Biochemist: The site on our target, coenzyme PQQ synthesis protein D (PqqD) from Couchioplanes caeruleus, puts a strand beside a helix that mixes greasy side chains with acidic ones. How does a nanobody cover the grease while accommodating the charges and the strand's polar backbone?

The target: MYPTSVPTALLDVRVRRIGGDFLLSRADRSYSLSDSAAFIWQQIDGRRDATEIAHRLAAEYEVATDAALADTLGVLHELTGLGLLGHAETQTGTGA

The starting nanobody, numbered sequentially along its chain: EVQLVESGGGLVQAGGSLRLSCVASGISISNPALAWYRQPPGNERDWVATIGPYIKSYADSVKGRFTVSRDNAKNTLYLQMNSLEPEDTATYYCWDFDRNIWGQGTLVTVSS

Structural biologist: Mostly through CDR2. The structures and the changes in binding are all computed, not measured. The binder's Lys56 and Tyr58 pair backbone to backbone with the target's Ser32 and Ser30, and framework residue Asp60 does the same with its Asp28. The binder's Tyr54 lies on the helix, while Ile55 sits between helix and strand.

Biochemist: Does Y54Q+S57I+Y58W strengthen binding to the target?

Structural biologist: No, predicted binding gets far weaker. These CDR2 swaps remove the ring lying on the target's Asp71, Gly74 and Val75, put a branched side chain beside its Tyr31, and enlarge the residue paired with its Ser30. The variant has no reliable placement, and I can't separate the swaps' effects. We keep the starting design.

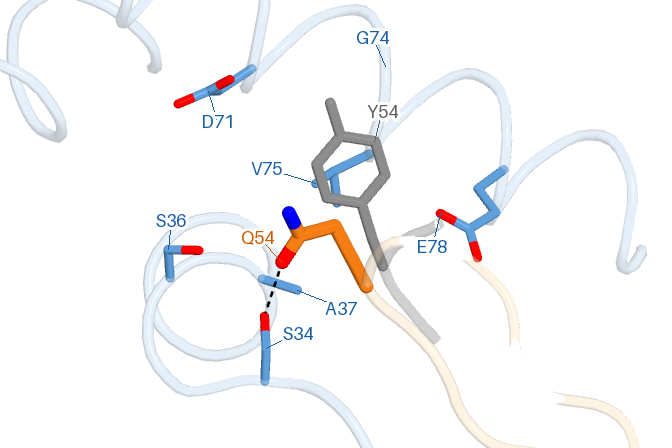
Y54Q near the target's Asp71, Gly74, Val75 and Glu78, with the old side chain gray, the new one orange and target residues blue. The close-ups each come from a single predicted structure, whose polar contacts are dashed; some don't hold up in repeat predictions, and the text doesn't count them.

Biochemist: Could S30K, in the binder's CDR1, boost binding?

Structural biologist: No, predicted binding stays about level. Neither serine nor lysine makes lasting contact with the target here, so the new charge has no evident partner. The swap is dropped.

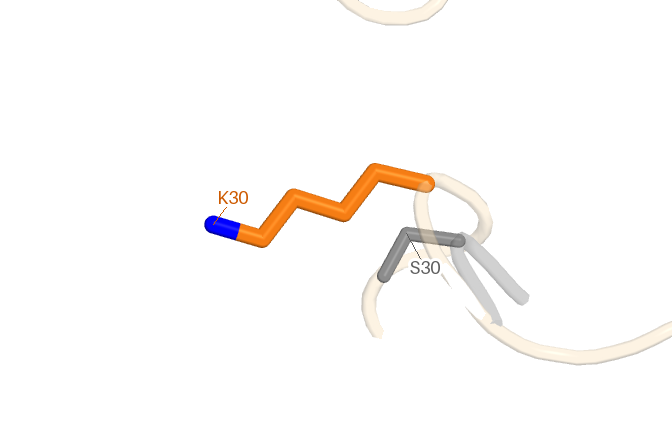
S30K in the binder, with no target residue close enough to draw.

Biochemist: Which direction does affinity move with R99N?

Structural biologist: Upward, in the prediction. This CDR3 swap trades a long, positive side chain for a short, neutral one, but neither touches the target consistently, so the contacts don't explain the gain. This becomes the best design so far, and we build on it.

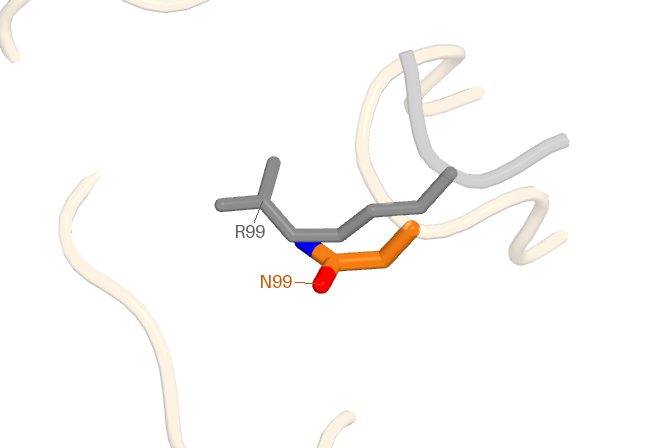
R99N in the binder, with no target residue within drawing range.

Biochemist: Does G52R+I55Y+S57Y+Y58F tighten the interaction?

Structural biologist: No, it is predicted to be much weaker, with no dependable docking. The binder's Gly52 only grazed the target's Glu78, Ile55 nestled against its Tyr31, Leu33, Glu78, Leu79 and Leu82, and Ser57 rested on Tyr31. All grow considerably, while the binder's Tyr58 loses its hydroxyl. Crowding is plausible, but no single swap can be blamed, and none is kept.

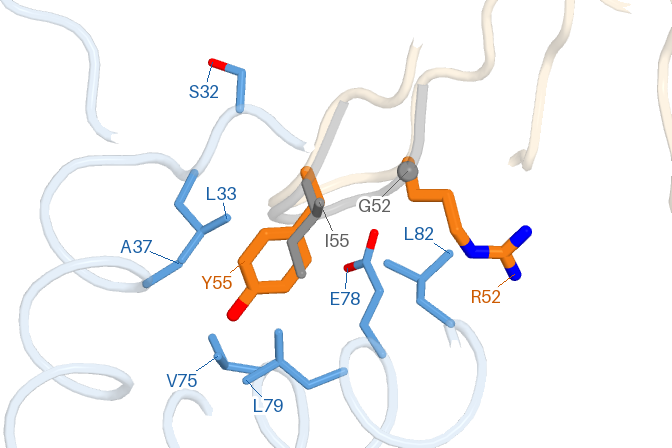
I55Y and G52R laid onto the earlier design's pose, near the target's Leu33, Glu78, Leu79 and Leu82.

Biochemist: Could G52N+P53V+Y54D+S57A improve binding?

Structural biologist: No, it likely reduces it sharply, and the model finds no convincing complex. In the best design so far, the binder's Tyr54 covers the target's Gly74 and Val75 and hydrogen-bonds to its Asp71. Aspartate would give up that cover and bring a negative charge near Asp71 and Glu78. That is only a suspect, since the binder's Gly52 and Pro53, beside Glu78, and Ser57, on Tyr31, change too. We discard the set.

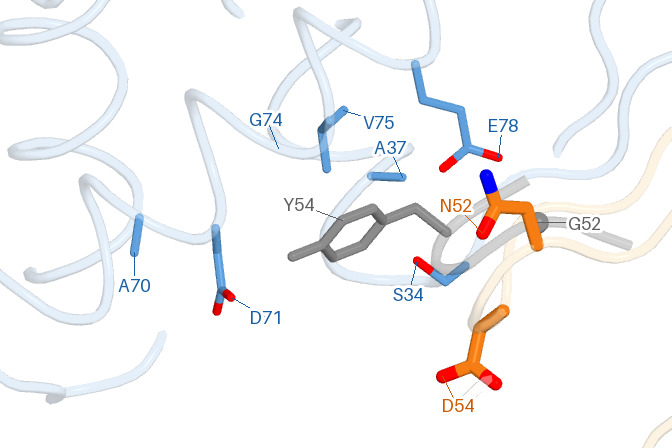
Y54D and G52N laid onto the earlier design's pose, near the target's Asp71, Gly74, Val75 and Glu78.

Biochemist: Which way does affinity go with I55F alone?

Structural biologist: Steeply downward, as modelled. The binder's Ile55 fits among the target's Tyr31, Leu33, Leu79 and Leu82, and with phenylalanine no trustworthy pose remains. Both are hydrophobic, so I infer a problem of shape: a broad, rigid ring may not fit this pocket. Isoleucine stays.

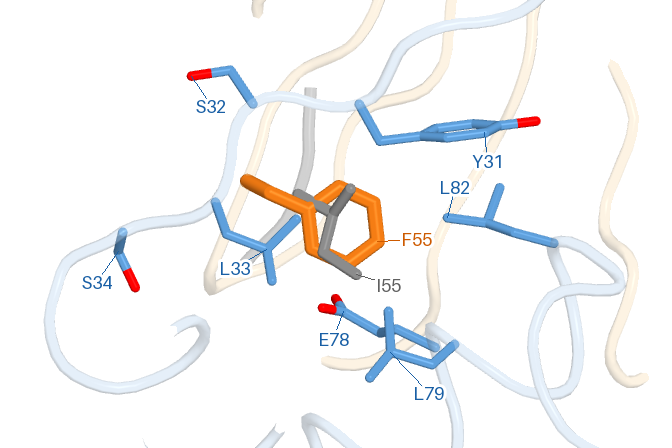
I55F among the target's Tyr31, Leu33, Leu79 and Leu82.

Biochemist: Does I55M strengthen binding?

Structural biologist: No, predicted binding again gets far weaker, and the placement is uncertain. Methionine is flexible and close to isoleucine in volume, but longer and unbranched. The pocket seems to favor a compact, branched shape that meets strand and helix together. We leave the swap out.

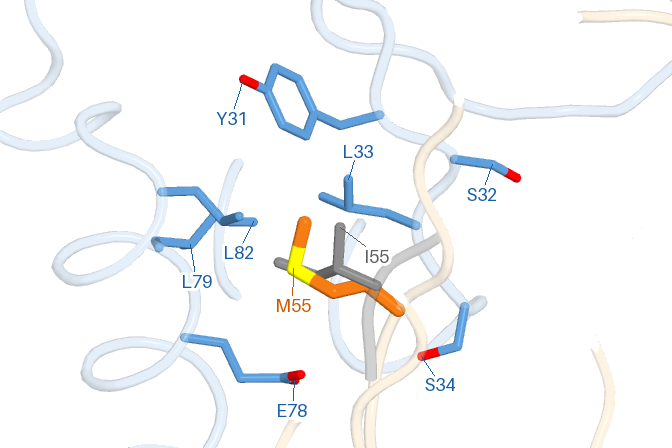
I55M beside the target's Tyr31, Leu33, Glu78, Leu79 and Leu82.

Biochemist: Could A59K give binding a boost?

Structural biologist: No, it likely stays about level. The binder's Ala59, in CDR2, just brushes the target's Asp28, and lysine does no more. Opposite charges can attract, but no salt bridge appears in the model, so we keep alanine.

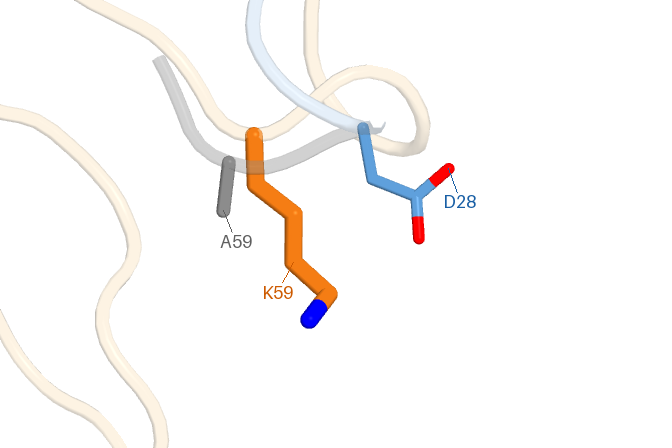
A59K near the target's Asp28.

Biochemist: Where does affinity head with G52L+Y54F+N100K?

Structural biologist: Upward, by the prediction. The binder's Leu52 rests against the target's Glu78 and Leu82, where glycine offered almost nothing. Phe54 loses tyrosine's hydrogen bond to the target's Asp71, but lies across Asp71, Gly74, Val75 and Glu78 and keeps backbone hydrogen bonds with Ser34 and Glu78. Position 100, in CDR3, has no steady contact before or after. Extra nonpolar burial may explain the gain, though no swap is isolated. All three carry forward.

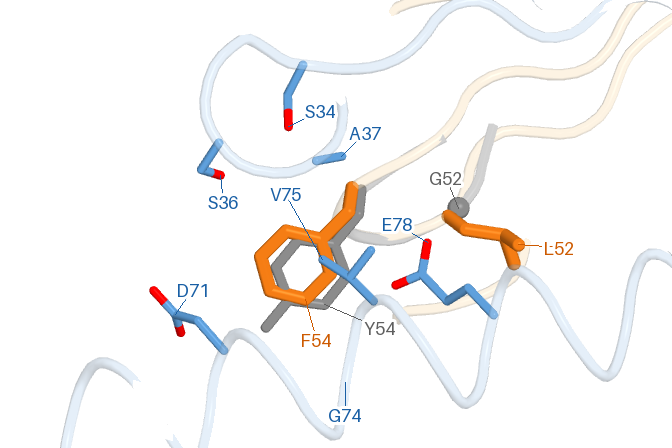
Y54F and G52L near the target's Ser34, Asp71, Gly74, Val75 and Glu78.

Biochemist: Does I55V make binding stronger?

Structural biologist: No, it gets weaker in the model. The binder's Val55 still touches the target's Tyr31, Leu79 and Leu82 and keeps the backbone hydrogen bond to Glu78, but it no longer packs against Leu33 or Glu78. Valine has isoleucine's branching with one carbon fewer, so it probably underfills the pocket. We retain isoleucine.

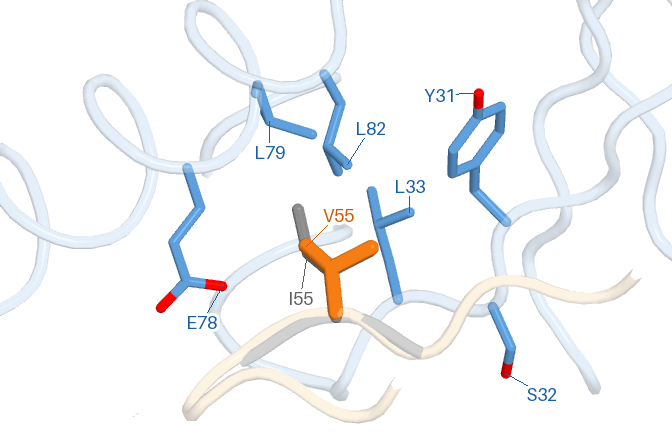
I55V among the target's Tyr31, Leu33, Glu78, Leu79 and Leu82.

Biochemist: Could L52P enhance binding?

Structural biologist: No, it likely reduces it greatly, leaving no credible pose. Proline removes the leucine that reached the target's Glu78 and Leu82. The design docked with glycine here, so lost packing is probably only part of it. Proline also restricts the backbone and, next to the binder's Pro53, could distort the loop. Leucine stays.

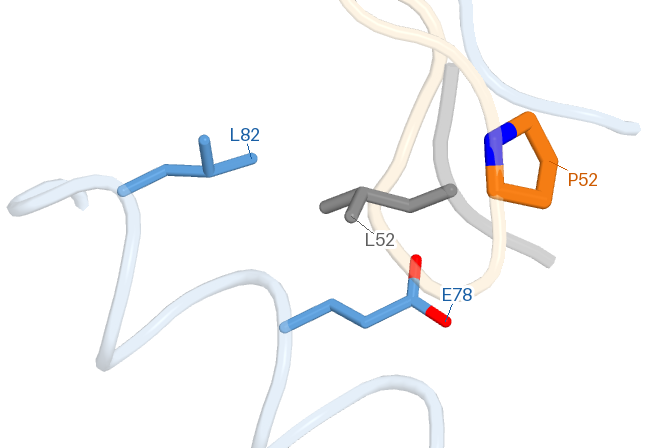
L52P laid onto the earlier design's pose, near the target's Glu78 and Leu82.

Biochemist: Which direction does affinity take with S57A?

Structural biologist: Upward, as computed. Serine and alanine both sit against the target's Tyr31, so the partner is unchanged. Serine's hydroxyl made no evident hydrogen bond to the target, and a plain methyl may suit the aromatic ring better. This swap was also in an earlier set that fared badly, which shows how little a group says about each member. Ala57 joins the best design so far.

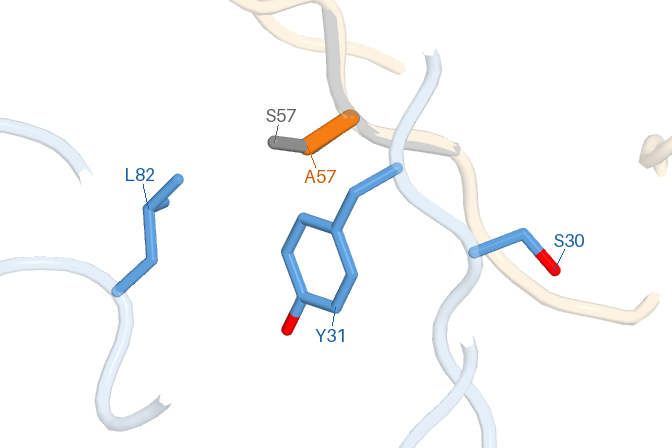
S57A near the target's Ser30, Tyr31 and Leu82.

Biochemist: With Leu52, Phe54 and Ala57 now in the binder, does I55F strengthen binding?

Structural biologist: No, predicted binding gets far weaker. Isoleucine's contacts with the target's Tyr31, Leu33, Leu79 and Leu82 give way to an unreliable placement. The altered neighbors apparently make no room for a ring, so we reject it.

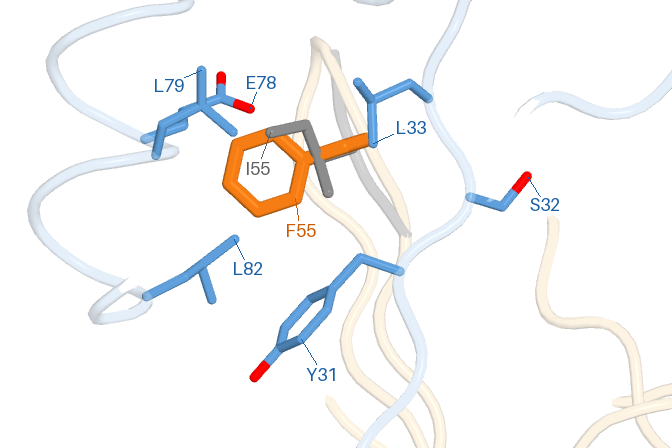
I55F laid onto the earlier design's pose, among the target's Tyr31, Leu33, Leu79 and Leu82.

Biochemist: Could L52E boost binding?

Structural biologist: No, it likely reduces it. The binder's Glu52 still touches the target's Glu78, but now sets one negative charge near another, and the contact with the target's Leu82 is gone. Repulsion and lost hydrophobic packing may both contribute. We keep Leu52.

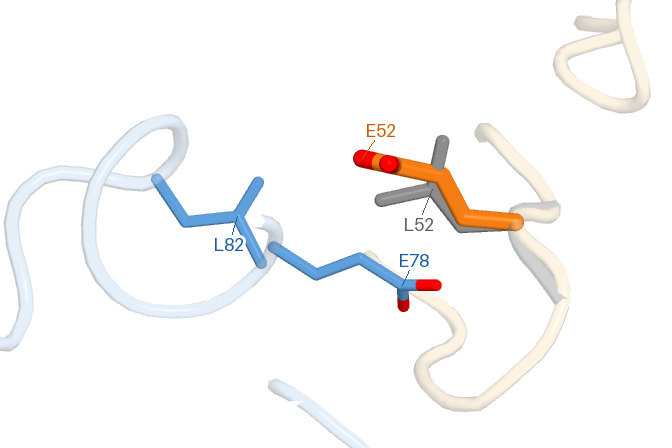
L52E beside the target's Glu78 and Leu82.

Biochemist: How does affinity move with S28N+P32K+A33P+P53K?

Structural biologist: Upward, according to the model. The three CDR1 positions make no persistent target contact in either form. In CDR2, Pro53 had come to rest against the target's Glu78, and Lys53 instead makes a backbone hydrogen bond to it. Unlike proline, lysine has a backbone NH to donate. Its charge might also suit the acidic helix, though no salt bridge shows. The CDR1 swaps could act indirectly, so the credit goes to the set, which carries forward.

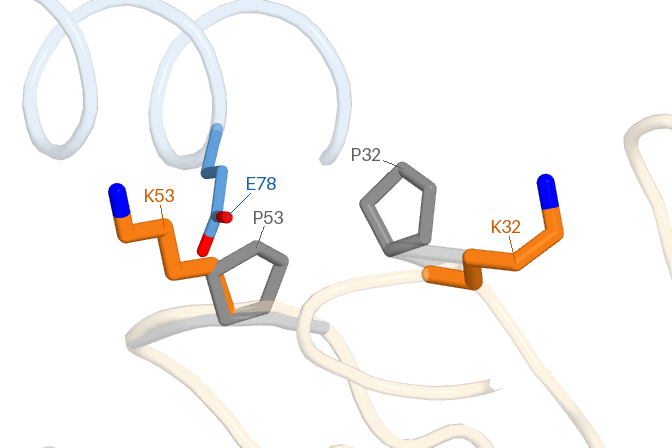
P53K and P32K in the binder, with the target's Glu78.

Biochemist: Does I55F strengthen binding on this new background?

Structural biologist: No, predicted binding once more falls a long way, without a believable complex. Isoleucine was still making the same contacts between the target's strand and helix. The repeated result suggests a limit set by the pocket itself, and Ile55 remains.

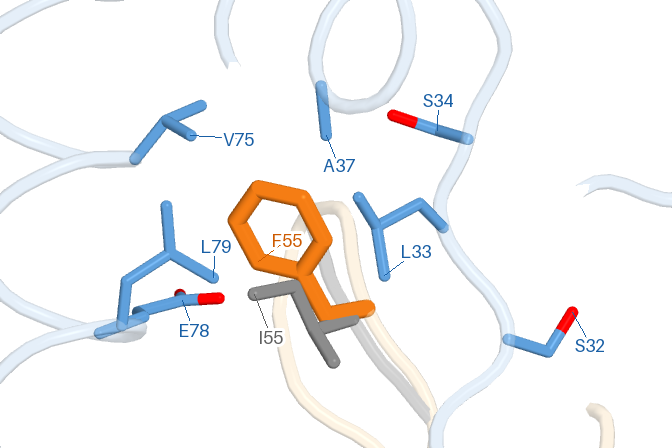
I55F laid onto the earlier design's pose, near the target's Leu33, Val75, Glu78 and Leu79.

Biochemist: Could F54H raise the binding strength?

Structural biologist: No, it likely lowers it. The binder's His54 keeps the backbone pairing with the target's Ser34 and still touches Val75 and Glu78, but loses Asp71 and Gly74. Glycine leaves a flat patch on a helix, which a smaller, more polar ring probably covers less well. Phenylalanine stays.

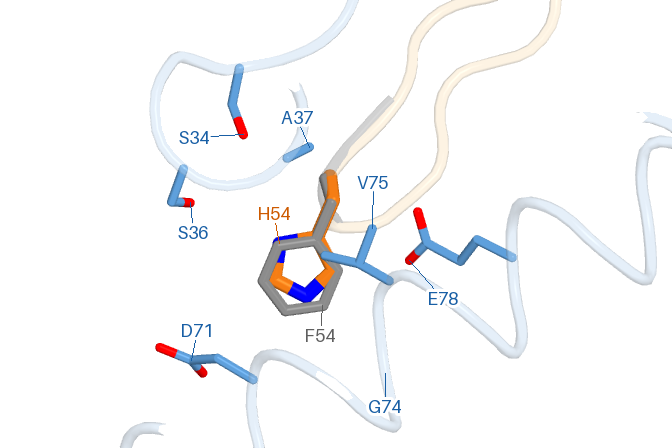
F54H near the target's Ser34, Asp71, Gly74, Val75 and Glu78.

Biochemist: Which way does affinity shift with A57S?

Structural biologist: Downward, in the prediction. Restoring serine preserves the contact with the target's Tyr31, yet the result mirrors the earlier gain from alanine. That supports the idea that an unpartnered hydroxyl is a cost here, so we hold on to Ala57.

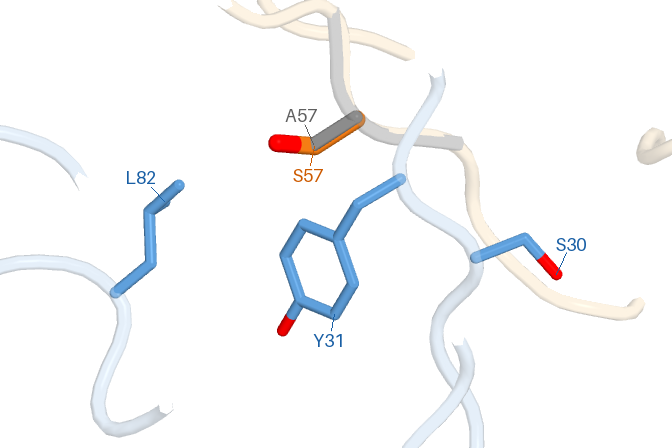
A57S near the target's Ser30, Tyr31 and Leu82.

Biochemist: Does I55R strengthen binding?

Structural biologist: No, it is predicted to be far weaker, with no settled docking. The target's Glu78 is nearby, but isoleucine's other partners are largely nonpolar. Arginine is probably too long for that space, and burying its charge among leucines would be costly. The swap is rejected.

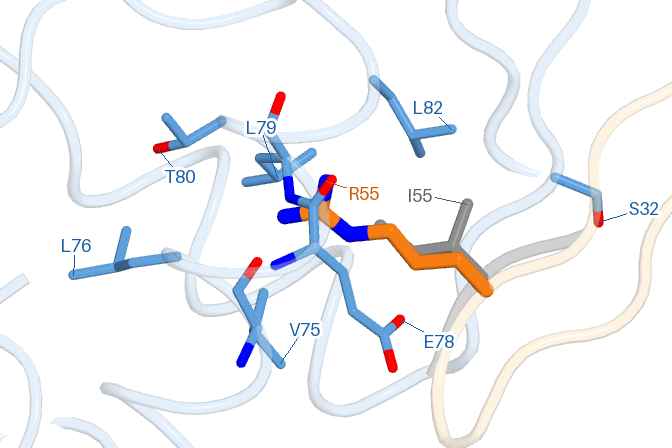
I55R laid onto the earlier design's pose, near the target's Val75, Glu78, Leu79 and Leu82.

Biochemist: So which design comes out best overall?

Structural biologist: The one carrying S28N+P32K+A33P+G52L+P53K+Y54F+S57A+R99N+N100K. It is predicted to bind far better than the starting nanobody, and its interface is modelled with confidence.

Its sequence: EVQLVESGGGLVQAGGSLRLSCVASGINISNKPLAWYRQPPGNERDWVATILKFIKAYADSVKGRFTVSRDNAKNTLYLQMNSLEPEDTATYYCWDFDNKIWGQGTLVTVSS

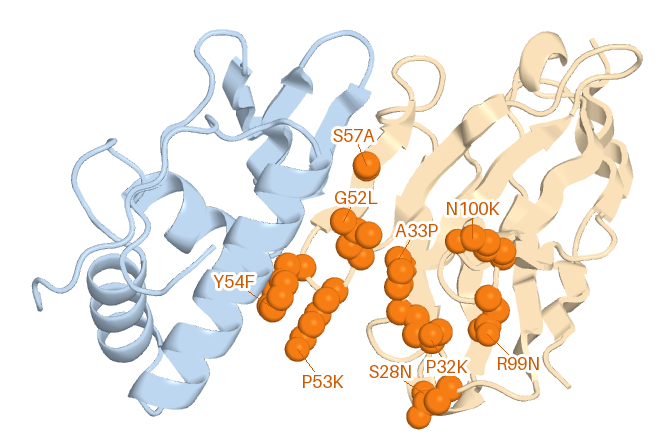
The whole final complex, with the target pale blue, the binder pale orange and side chains that differ from the start as orange spheres.

Biochemist: What does this target want from a binder?

Structural biologist: The predictions favor a CDR2 that pairs with the strand while laying fitted, nonpolar side chains against the helix. The binder's Phe54, Lys56, Tyr58 and Asp60 make backbone pairs with the target's Ser34, Ser32, Ser30 and Asp28. Framework residues Trp47 and Lys63 add contacts with the target's Arg29 and Ser30, though they are never varied.

The most demanding binder position appears to be 55, where isoleucine fills the pocket formed by the target's Tyr31, Leu33, Leu79 and Leu82. Position 54 favors a broad aromatic ring over the target's Gly74 and Val75, position 52 a leucine reaching its Leu82, and position 57 an alanine against its Tyr31. The target's Glu78 is met by packing and by backbone hydrogen bonds from positions 53 to 55, with Lys53 supported only as part of a set.

The predictions argue against a shorter, longer, aromatic or charged replacement at 55, proline or a negative charge at 52, histidine at 54, and serine's hydroxyl at 57.